Changing a minibinder against the Vac14 C-terminal domain

The starting design is a helical minibinder of 75 residues, modelled against a eukaryotic Vacuolar protein 14 C-terminal Fig4-binding domain-containing protein. All structures and effects described here come from computer prediction, not from measurement.

Target sequence: MTAPELLELRKKLKNLDSKENLQLFTTLYKSWCHNPVSTFTLCLLTQSYEHASNLLQIFGMELEITVNFLVQVDKLVQLLESPVFTYLRLQLLEPEKHPFLLKFLYGVLMLLPQSSAFATLRNRLNSVSGFNNNFSGNNLLTNVGKDEKSKRKVEIVKWSELANHFSNIQALHDSSRREGI

Starting binder: GLSEKELFKELIKIFKKYNKEIESSDGDYSFFSSEQFEELLENIKSLLSKASDDNSPFKELLELLFYVFYEINHL

A model of the two together, with the target as the first chain:
């Protein structure tokens, strides 16, 4: 699969203007919500970076980090270095245009233990750190939910309802794990 | 082979079925058992075999989704 073919596929997932495209995204999202890392990955494939960052914060604040979660994050870090995410790595060369992508990736870095996955992600992020004031929080116009790039998806996709669904599903699985302790 | 619209409808059916099965599951800490995961993968593979051979963008999308979902979940 070439980079132009990957871009067309991502546009189809990102282009949720029609009822059928919205139904596809919503159905996949609700299925993948049972695995939080799969849900993060779906958001990255659709370039829904603000939503991915929000879900990561919800997960980190409300739920226990398991060994299985960390293994799956390691798998995601490997995928980020694969041809699937070449477009994403190119976007990191323009960090001021993609503040929520950086916020998500630094959030993932903070969750990882010292490992080859941590080192891989850290090295990737260090290569762009000189261009990114967003991590410091000094420029609110580029760092916070004022990113107009996601505006068209907000009008069609009900992001708050999807985030609530993610939280409810993950809380159910968390409760099941605690009962098995 | 199946048209893009038919593939879309069948894909929706596959995932709705597994959403229902997962939500009725009790006590499983991974959201797919190995049996449910393998059945899902076989259903997607069967659907892909029914797709036309024209290398449509939707077929490539399904292959991408299968690959990514497998890589995250196969452990």
């Amino acid at each position: 699969m070439t980079a132009p073919e990957l871009l067309e596929l991502r546009k189809k997932l990102k282009n949720l203007d029609s009822k059928e495209n919205l139904q596809l995204f919503t159905t996949l999202y609700k299925s993948w919500c049972h695995n939080p890392v799969s849900t993060f990955t779906l958001c990255l494939l659709t370039q829904s970076y603000e939503h991915a960052s929000n879900l990561l914060q919800i997960f980190g604040m409300e739920l226990e980090i398991t060994v299985n979660f960390l293994v799956q994050v390691d798998k995601l870090v490997q995928l980020l270095e694969s041809p699937v995410f070449t477009y994403l790595r190119l976007q990191l060369l323009e960090p001021e245009k993609h503040p929520f992508l950086l916020k998500f990736l630094y959030g993932v870095l903070m969750l990882l233990p010292q490992s080859s996955a941590f080192a891989t992600l850290r090295n990737r992020l260090n290569s762009v750190s000189g261009f990114n004031n967003n991590f410091s929080g000094n420029n609110l116009l580029t760092n916070v939910g004022k990113d107009e790039k996601s505006k068209r998806k907000v009008e069609i996709v009900k992001w708050s309802e999807l985030a609530n669904h993610f939280s409810n599903i993950q809380a159910l699985h968390d409760s099941s794990r605690r009962e098995g302790i | 082979g199946l048209s893009e619209k038919e593939l879309f409808k069948e894909l929706i059916k596959i995932f709705k079925k597994y959403n229902k099965e997962i939500e009725s599951s009790d006590g499983d800490y991974s959201f797919f058992s190995s049996e449910q995961f393998e059945e899902l993968l076989e259903n997607i593979k069967s659907l892909l075999s029914k797709a036309s051979d024209d290398n449509s963008p939707f077929k490539e999308l399904l292959e991408l989704l299968f690959y990514v979902f497998y890589e995250i979940n196969h452990l």

The binder sits mainly on its first and fourth helices. Helix 1 lays F8, I12 and F15 along the target helix running from E20 to S31. Helix 4 sets L61, L64, L65, V68, F69 and I72 against a largely hydrophobic surface that includes the target's L9, L28, W32, L45 and L79. The binder's N19 and N73 add hydrogen bonds. Each trial alters the working design, meaning the best one so far.

Trial 1 combines F8N, Y29E and N73Q. In helix 1, F8 rests on the target's E20, Q23 and L24. Y29 in helix 2 touches target S176, and N73 in helix 4 hydrogen-bonds to target N35 and S38. Predicted binding is reduced, and the changes are dropped. E29 gains a salt bridge to target R177 and hydrogen bonds to T66 and N68, but N8 only grazes the target and Q73 loses the bond to S38. The new polar contacts may not repay the lost packing, though the effects cannot be separated.

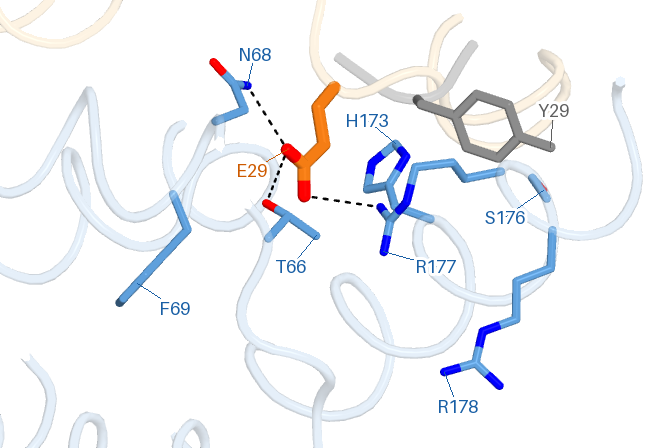
Y29E near target T66, N68, S176 and R177, with the old side chain gray, the new one orange and target residues blue. These views use one predicted model apiece and draw its polar contacts as dashes; only those that persist from model to model count as bonds in the text.

Trial 2 makes V68Q in helix 4, where the valine lies against the target's T41 and L45. Predicted binding is sharply reduced, so valine stays. The binder can no longer be placed with confidence. Probably the longer, polar glutamine fits poorly in a hydrophobic site where its amide would shed water and find few partners.

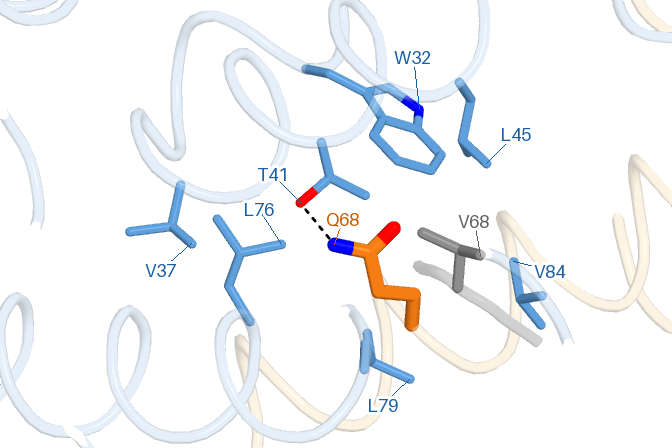
V68Q among target W32, T41, L45 and L79.

Trial 3 brings together G27Y, D28G and E71F. In helix 2, G27 just brushes target S176 and D28 has no lasting contact, while E71 in helix 4 leans on target L79. With these changes predicted binding is improved, and all three enter the working design. Y27 lies against target L172, and the G28 backbone hydrogen-bonds to S176. F71 spreads over target K75, Q78 and L79, with a backbone hydrogen bond to K75. A ring plausibly suits leucine and the carbon stem of lysine better than glutamate does, but no single change can claim the gain.

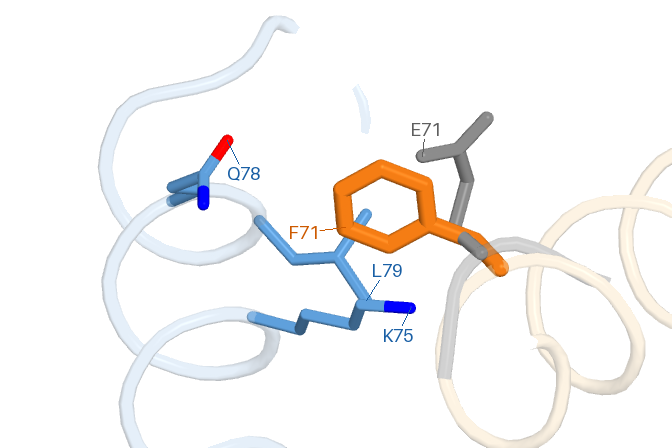
E71F beside target K75, Q78 and L79.

Trial 4 tests I72L in helix 4. The isoleucine nestles among the target's V37, S38, Q72, K75, L76 and L79. Predicted binding is essentially unchanged, and isoleucine is retained. Leucine still meets target S38, K75 and L79, adds T41, and makes a backbone hydrogen bond to Q72. This site seems to accept either shape of a medium hydrophobic side chain.

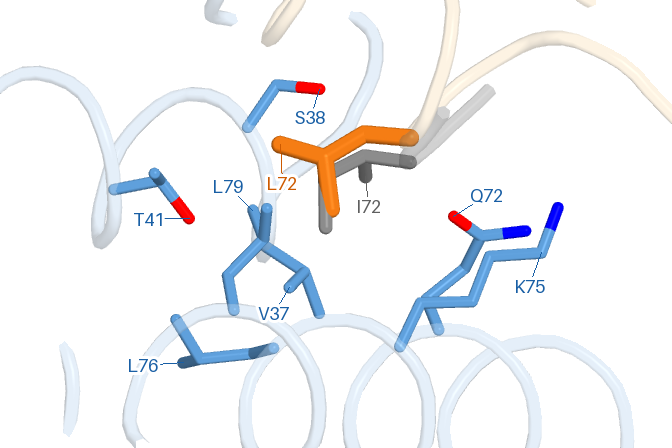
I72L with target S38, T41, Q72, K75 and L79.

Trial 5 makes F15A, F58Y and Y67F. F15 in helix 1 covers the target's T27, L28 and S31. In helix 4, F58 skims target L24, and Y67 skims L79 and V84. The result is greatly reduced predicted binding, and the set is discarded. No reliable arrangement of the complex emerges. F15A is the natural suspect, since it removes a well-packed ring while the others alter marginal contacts, but it is not tested alone.

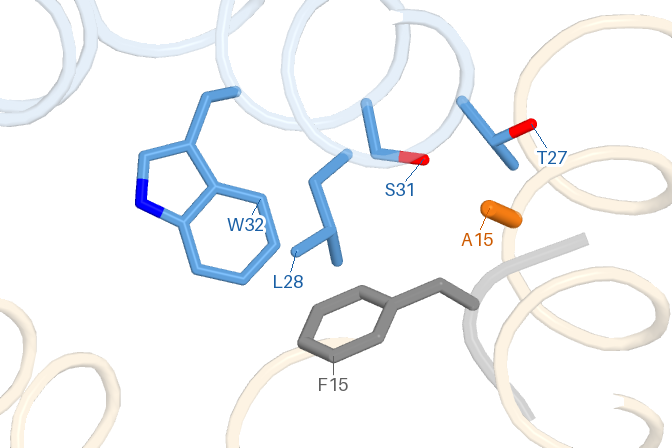
F15A facing target T27, L28, S31 and W32.

Trial 6 tries V68L. In the working design this valine contacts the target's W32, T41 and L45. Predicted binding is strongly reduced, and valine remains. Leucine touches target L45 and L79 but no longer W32 or T41, and some helix 1 contacts disappear too. Together with V68Q, this suggests that hydrophobicity is not enough: the site appears to need a compact side chain, and both replacements reach farther than valine.

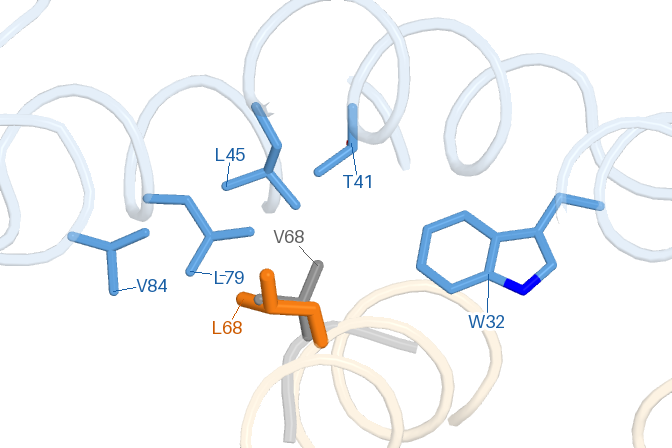
V68L with target W32, T41, L45 and L79.

Trial 7 changes the ring that lies on the target's E20, Q23 and L24, making F8L. This leaves predicted binding about unchanged, and F8 is kept. Leucine holds on to target E20 and L24. Elsewhere, binder K5 loses its salt bridge to target E20, while binder N19 gains a hydrogen bond to target S31. An aromatic ring is apparently dispensable here if another hydrophobic group covers the spot.

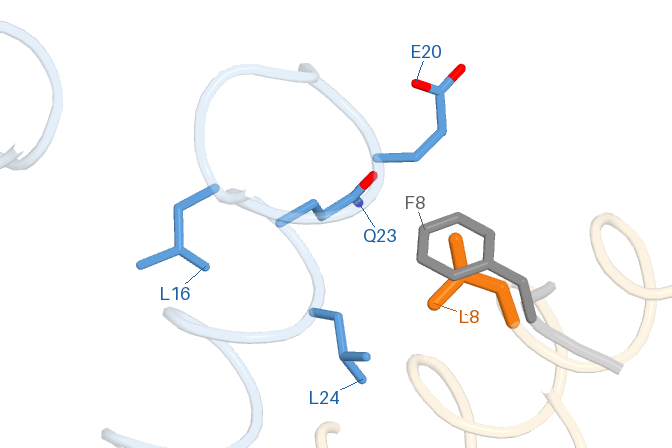
F8L beside target E20, Q23 and L24.

Trial 8 makes F15L, again at the position over the target's T27, L28 and S31. Predicted binding is improved, and L15 joins the working design. Leucine keeps the contacts with target T27 and L28, and its backbone hydrogen-bonds to S31. The binder's L11 now reaches target L24 and its Y29 reaches target H34, while its N19 trades bonds to the target backbone for one to the S31 side chain. A somewhat smaller hydrophobic residue may let helix 1 settle more comfortably.

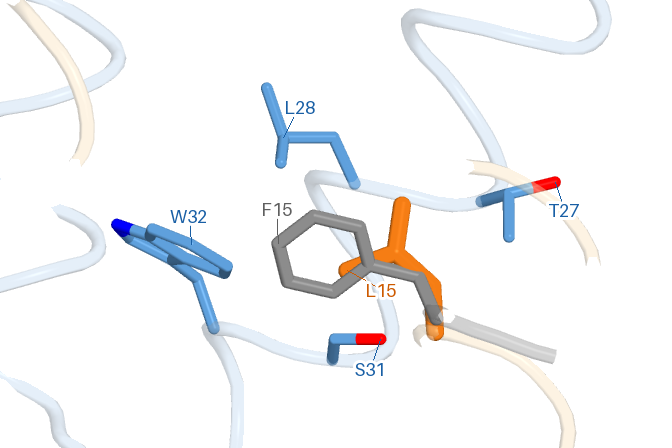
F15L against target T27, L28 and S31.

Trial 9 introduces S56P in helix 4, where the serine makes no consistent contact with the target. Here predicted binding is reduced, so serine stays. Proline makes no such contact either, but binder L11 leaves target L24, and binder F32 leaves target H34 and H173, as other contacts form. Proline restricts the backbone and might nudge the helix, although the contacts offer no direct explanation.

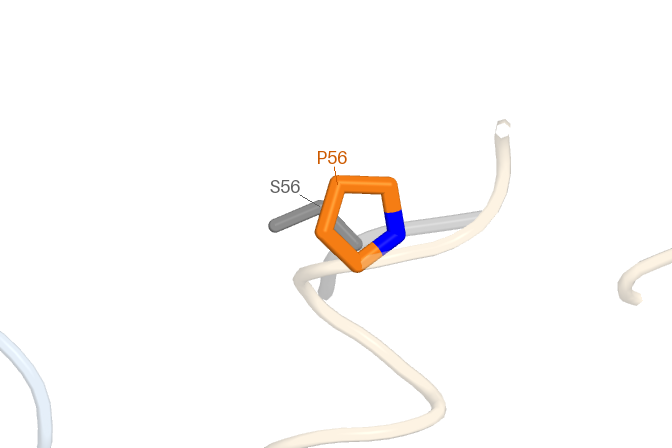
S56P, with no target residue near enough to be drawn.

Trial 10 combines F8R, P57E and I72L. F8 now rests on the target's L16, E20 and L24, P57 in helix 4 on target K12, and I72 on target T41, Q72 and L79. The combination gives reduced predicted binding and is set aside. R8 touches target E20 and hydrogen-bonds to N21, but gives up L16 and L24. E57 forms a salt bridge with target K12, yet also lies near the like-charged E8. L72 remains well surrounded. Since I72L was neutral earlier, the new charges are the likelier cause.

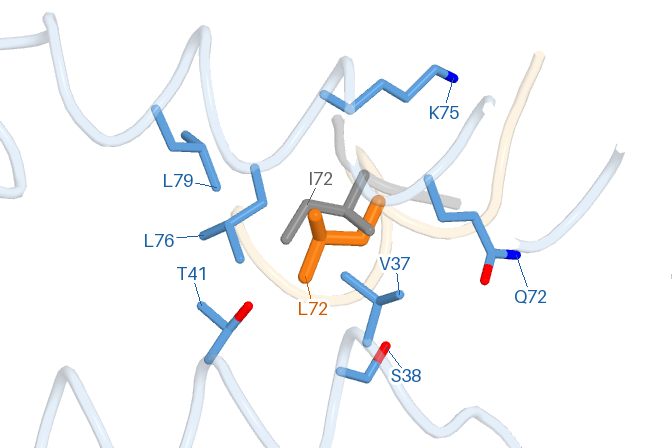
I72L amid target V37, S38, T41, K75, L76 and L79.

Trial 11 makes F31W in helix 2, at a residue that hardly reaches target I181. Predicted binding is reduced, and F31 is retained. Tryptophan only brushes target N68 and H173. Meanwhile binder F32 loses target H173, and binder F37 loses target W32 and N35. The larger ring may disturb its neighbors while adding little contact of its own.

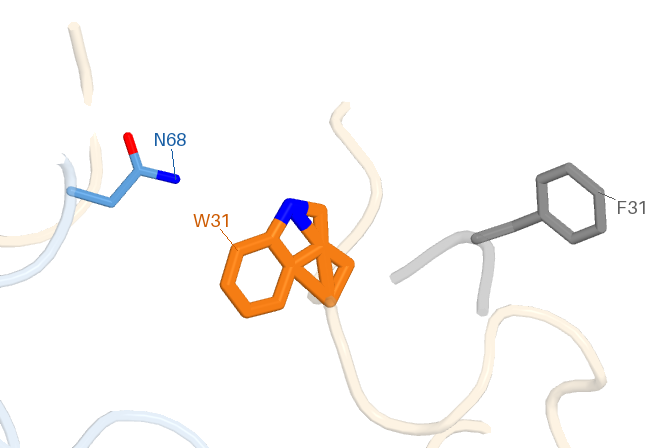
F31W near target N68, with the old binder superimposed on the new pose.

Trial 12 makes F37M, I44M and L75F. In helix 3, F37 sits against the target's W32, N35 and S38, and I44 grazes W32. L75, at the binder's end, grazes target K75. Overall, predicted binding is practically unchanged, and the working design stands. M37 keeps only a faint touch on target N35 and M44 has no stable contact, whereas F75 settles on target V71 and K75. Either losses and gains cancel, or these positions matter little.

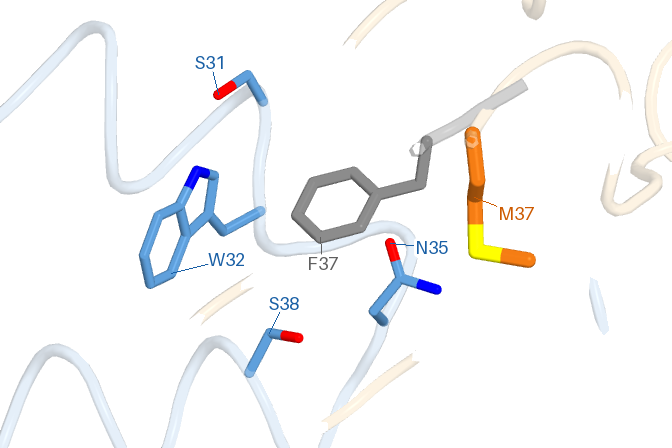
F37M near target W32, N35 and S38.

Trial 13 joins L64F, N73D and L75Y. L64 in helix 4 contacts the target's M1 and L6, N73 hydrogen-bonds to target S38 and Q72, and L75 lightly touches target K75. Predicted binding is heavily reduced, and none is kept. F64 meets target M1, L9, L45 and V84, D73 bonds to target N35 instead of the earlier partners, and Y75 makes only glancing contacts. Binder Y29 also loses target L172 and H173. Crowding by the new ring or a partly buried aspartate could be responsible. Touching more residues, as F64 does, need not mean a better fit.

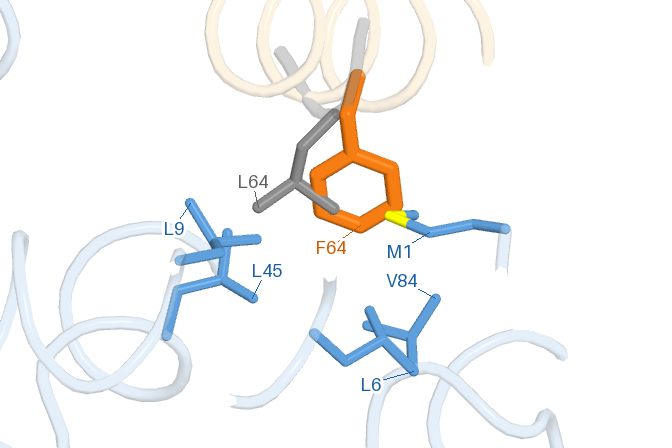
L64F with target M1, L6, L9, L45 and V84.

Trial 14 applies L15E, F37Y and P57L. L15 lies on the target's T27 and L28 and bonds through its backbone to S31. F37 lies on target W32, N35 and S38, and P57 on target K12. Predicted binding is drastically reduced, and the changes are rejected. The modelled complex is too uncertain to show new contacts. Burying a glutamate against target L28 would be costly, which makes L15E a plausible cause, though the others may contribute.

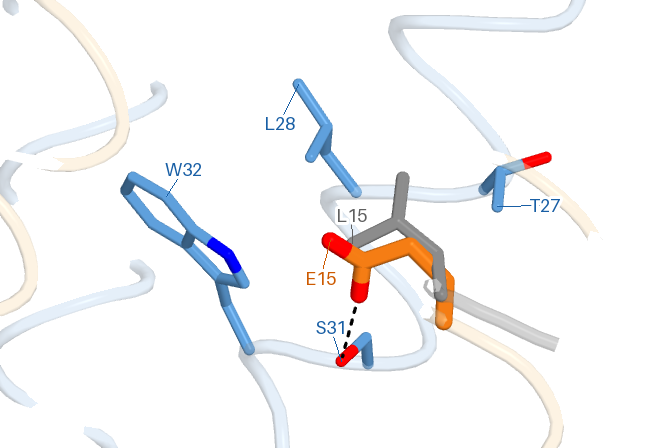
L15E facing target T27, L28 and S31.

Trial 15 makes L15Q, Y18T and F32L. L15 covers the target's T27 and L28, Y18 in helix 1 touches target S31, and F32 in a loop rests on target H34 and H173. Predicted binding is reduced, leaving the working design as it was. The binder shifts on the target. Q15 still meets target T27 and L28 and hydrogen-bonds to S31, but T18 and L32 have no persistent contacts. The lost rings, the added polarity at position 15, or both may explain the decline.

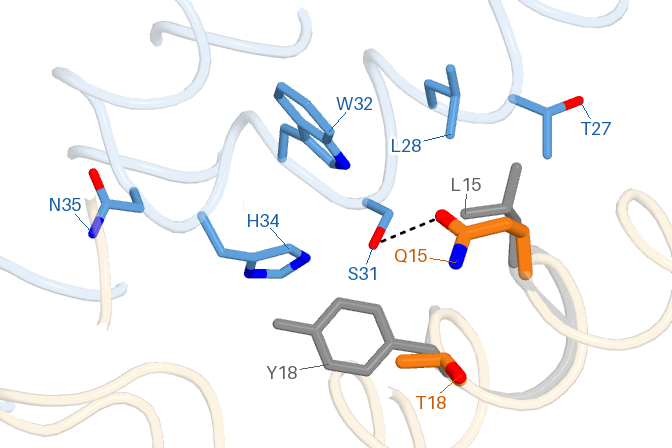
L15Q and Y18T near target T27, L28, S31 and H34.

Trial 16 makes N19Q in helix 1, where the asparagine touches and hydrogen-bonds to target S31. Predicted binding is reduced, so N19 stays. Glutamine lies against target K30 and no longer bonds to S31. The amide chemistry is the same, so the extra carbon probably carries it past its partner.

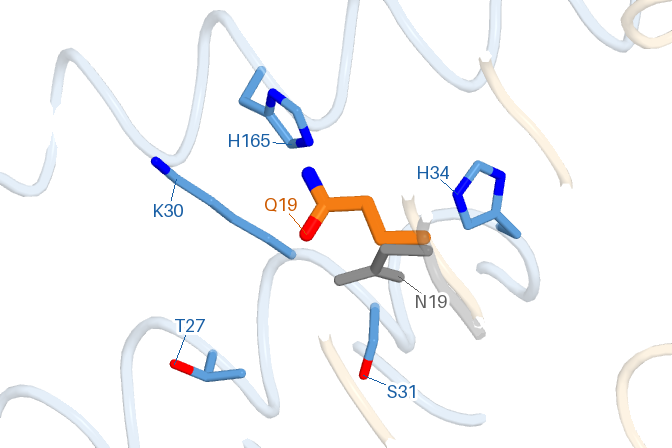
N19Q near target K30 and S31.

The best design overall is the one from trial 8, carrying F15L, G27Y, D28G and E71F. Its predicted binding is greatly improved over the start, and its interface is modelled with confidence. Y27 is no longer among its firm contacts, and binder Y29 now covers the target's H34, I169, L172 and H173.

Final binder: GLSEKELFKELIKILKKYNKEIESSDYGYSFFSSEQFEELLENIKSLLSKASDDNSPFKELLELLFYVFYFINHL

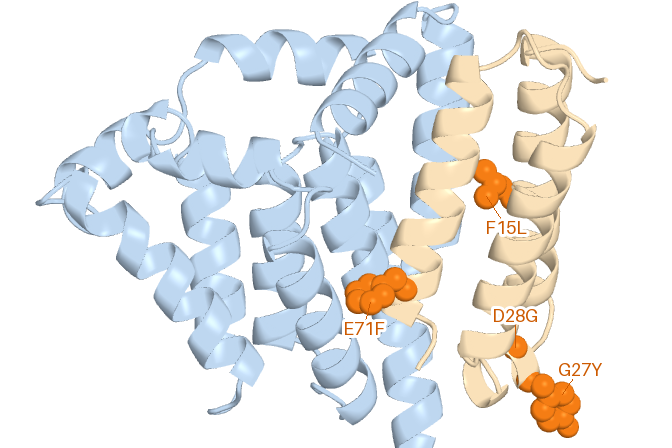
The final complex, with the target pale blue, the binder pale orange and side chains that differ from the start as orange spheres.

For this target, the predictions favor well-sized hydrophobic side chains on binder helices 1 and 4. On helix 1, they favor leucine over phenylalanine at position 15, facing target T27 and L28, and either residue at position 8, over target L24. Asparagine at 19 has a suitable reach for target S31. On helix 4, they favor compact valine at 68 and accept isoleucine or leucine at 72. Phenylalanine at 71, over target K75, Q78 and L79, is favored as part of a set with Y27 and G28. The binder's I12, L61, L65 and F69 also carry the modelled interface, but are never varied.

The predictions argue against longer side chains at binder positions 68 and 19, proline at 56 and tryptophan at 31. More tentatively, because the evidence comes from combined changes, they discourage polar or charged residues at 8 and 15, alanine at 15, and replacing Y29 or N73. The added salt bridges do not rescue the designs that carry them, so preserving hydrophobic fit looks like the first priority.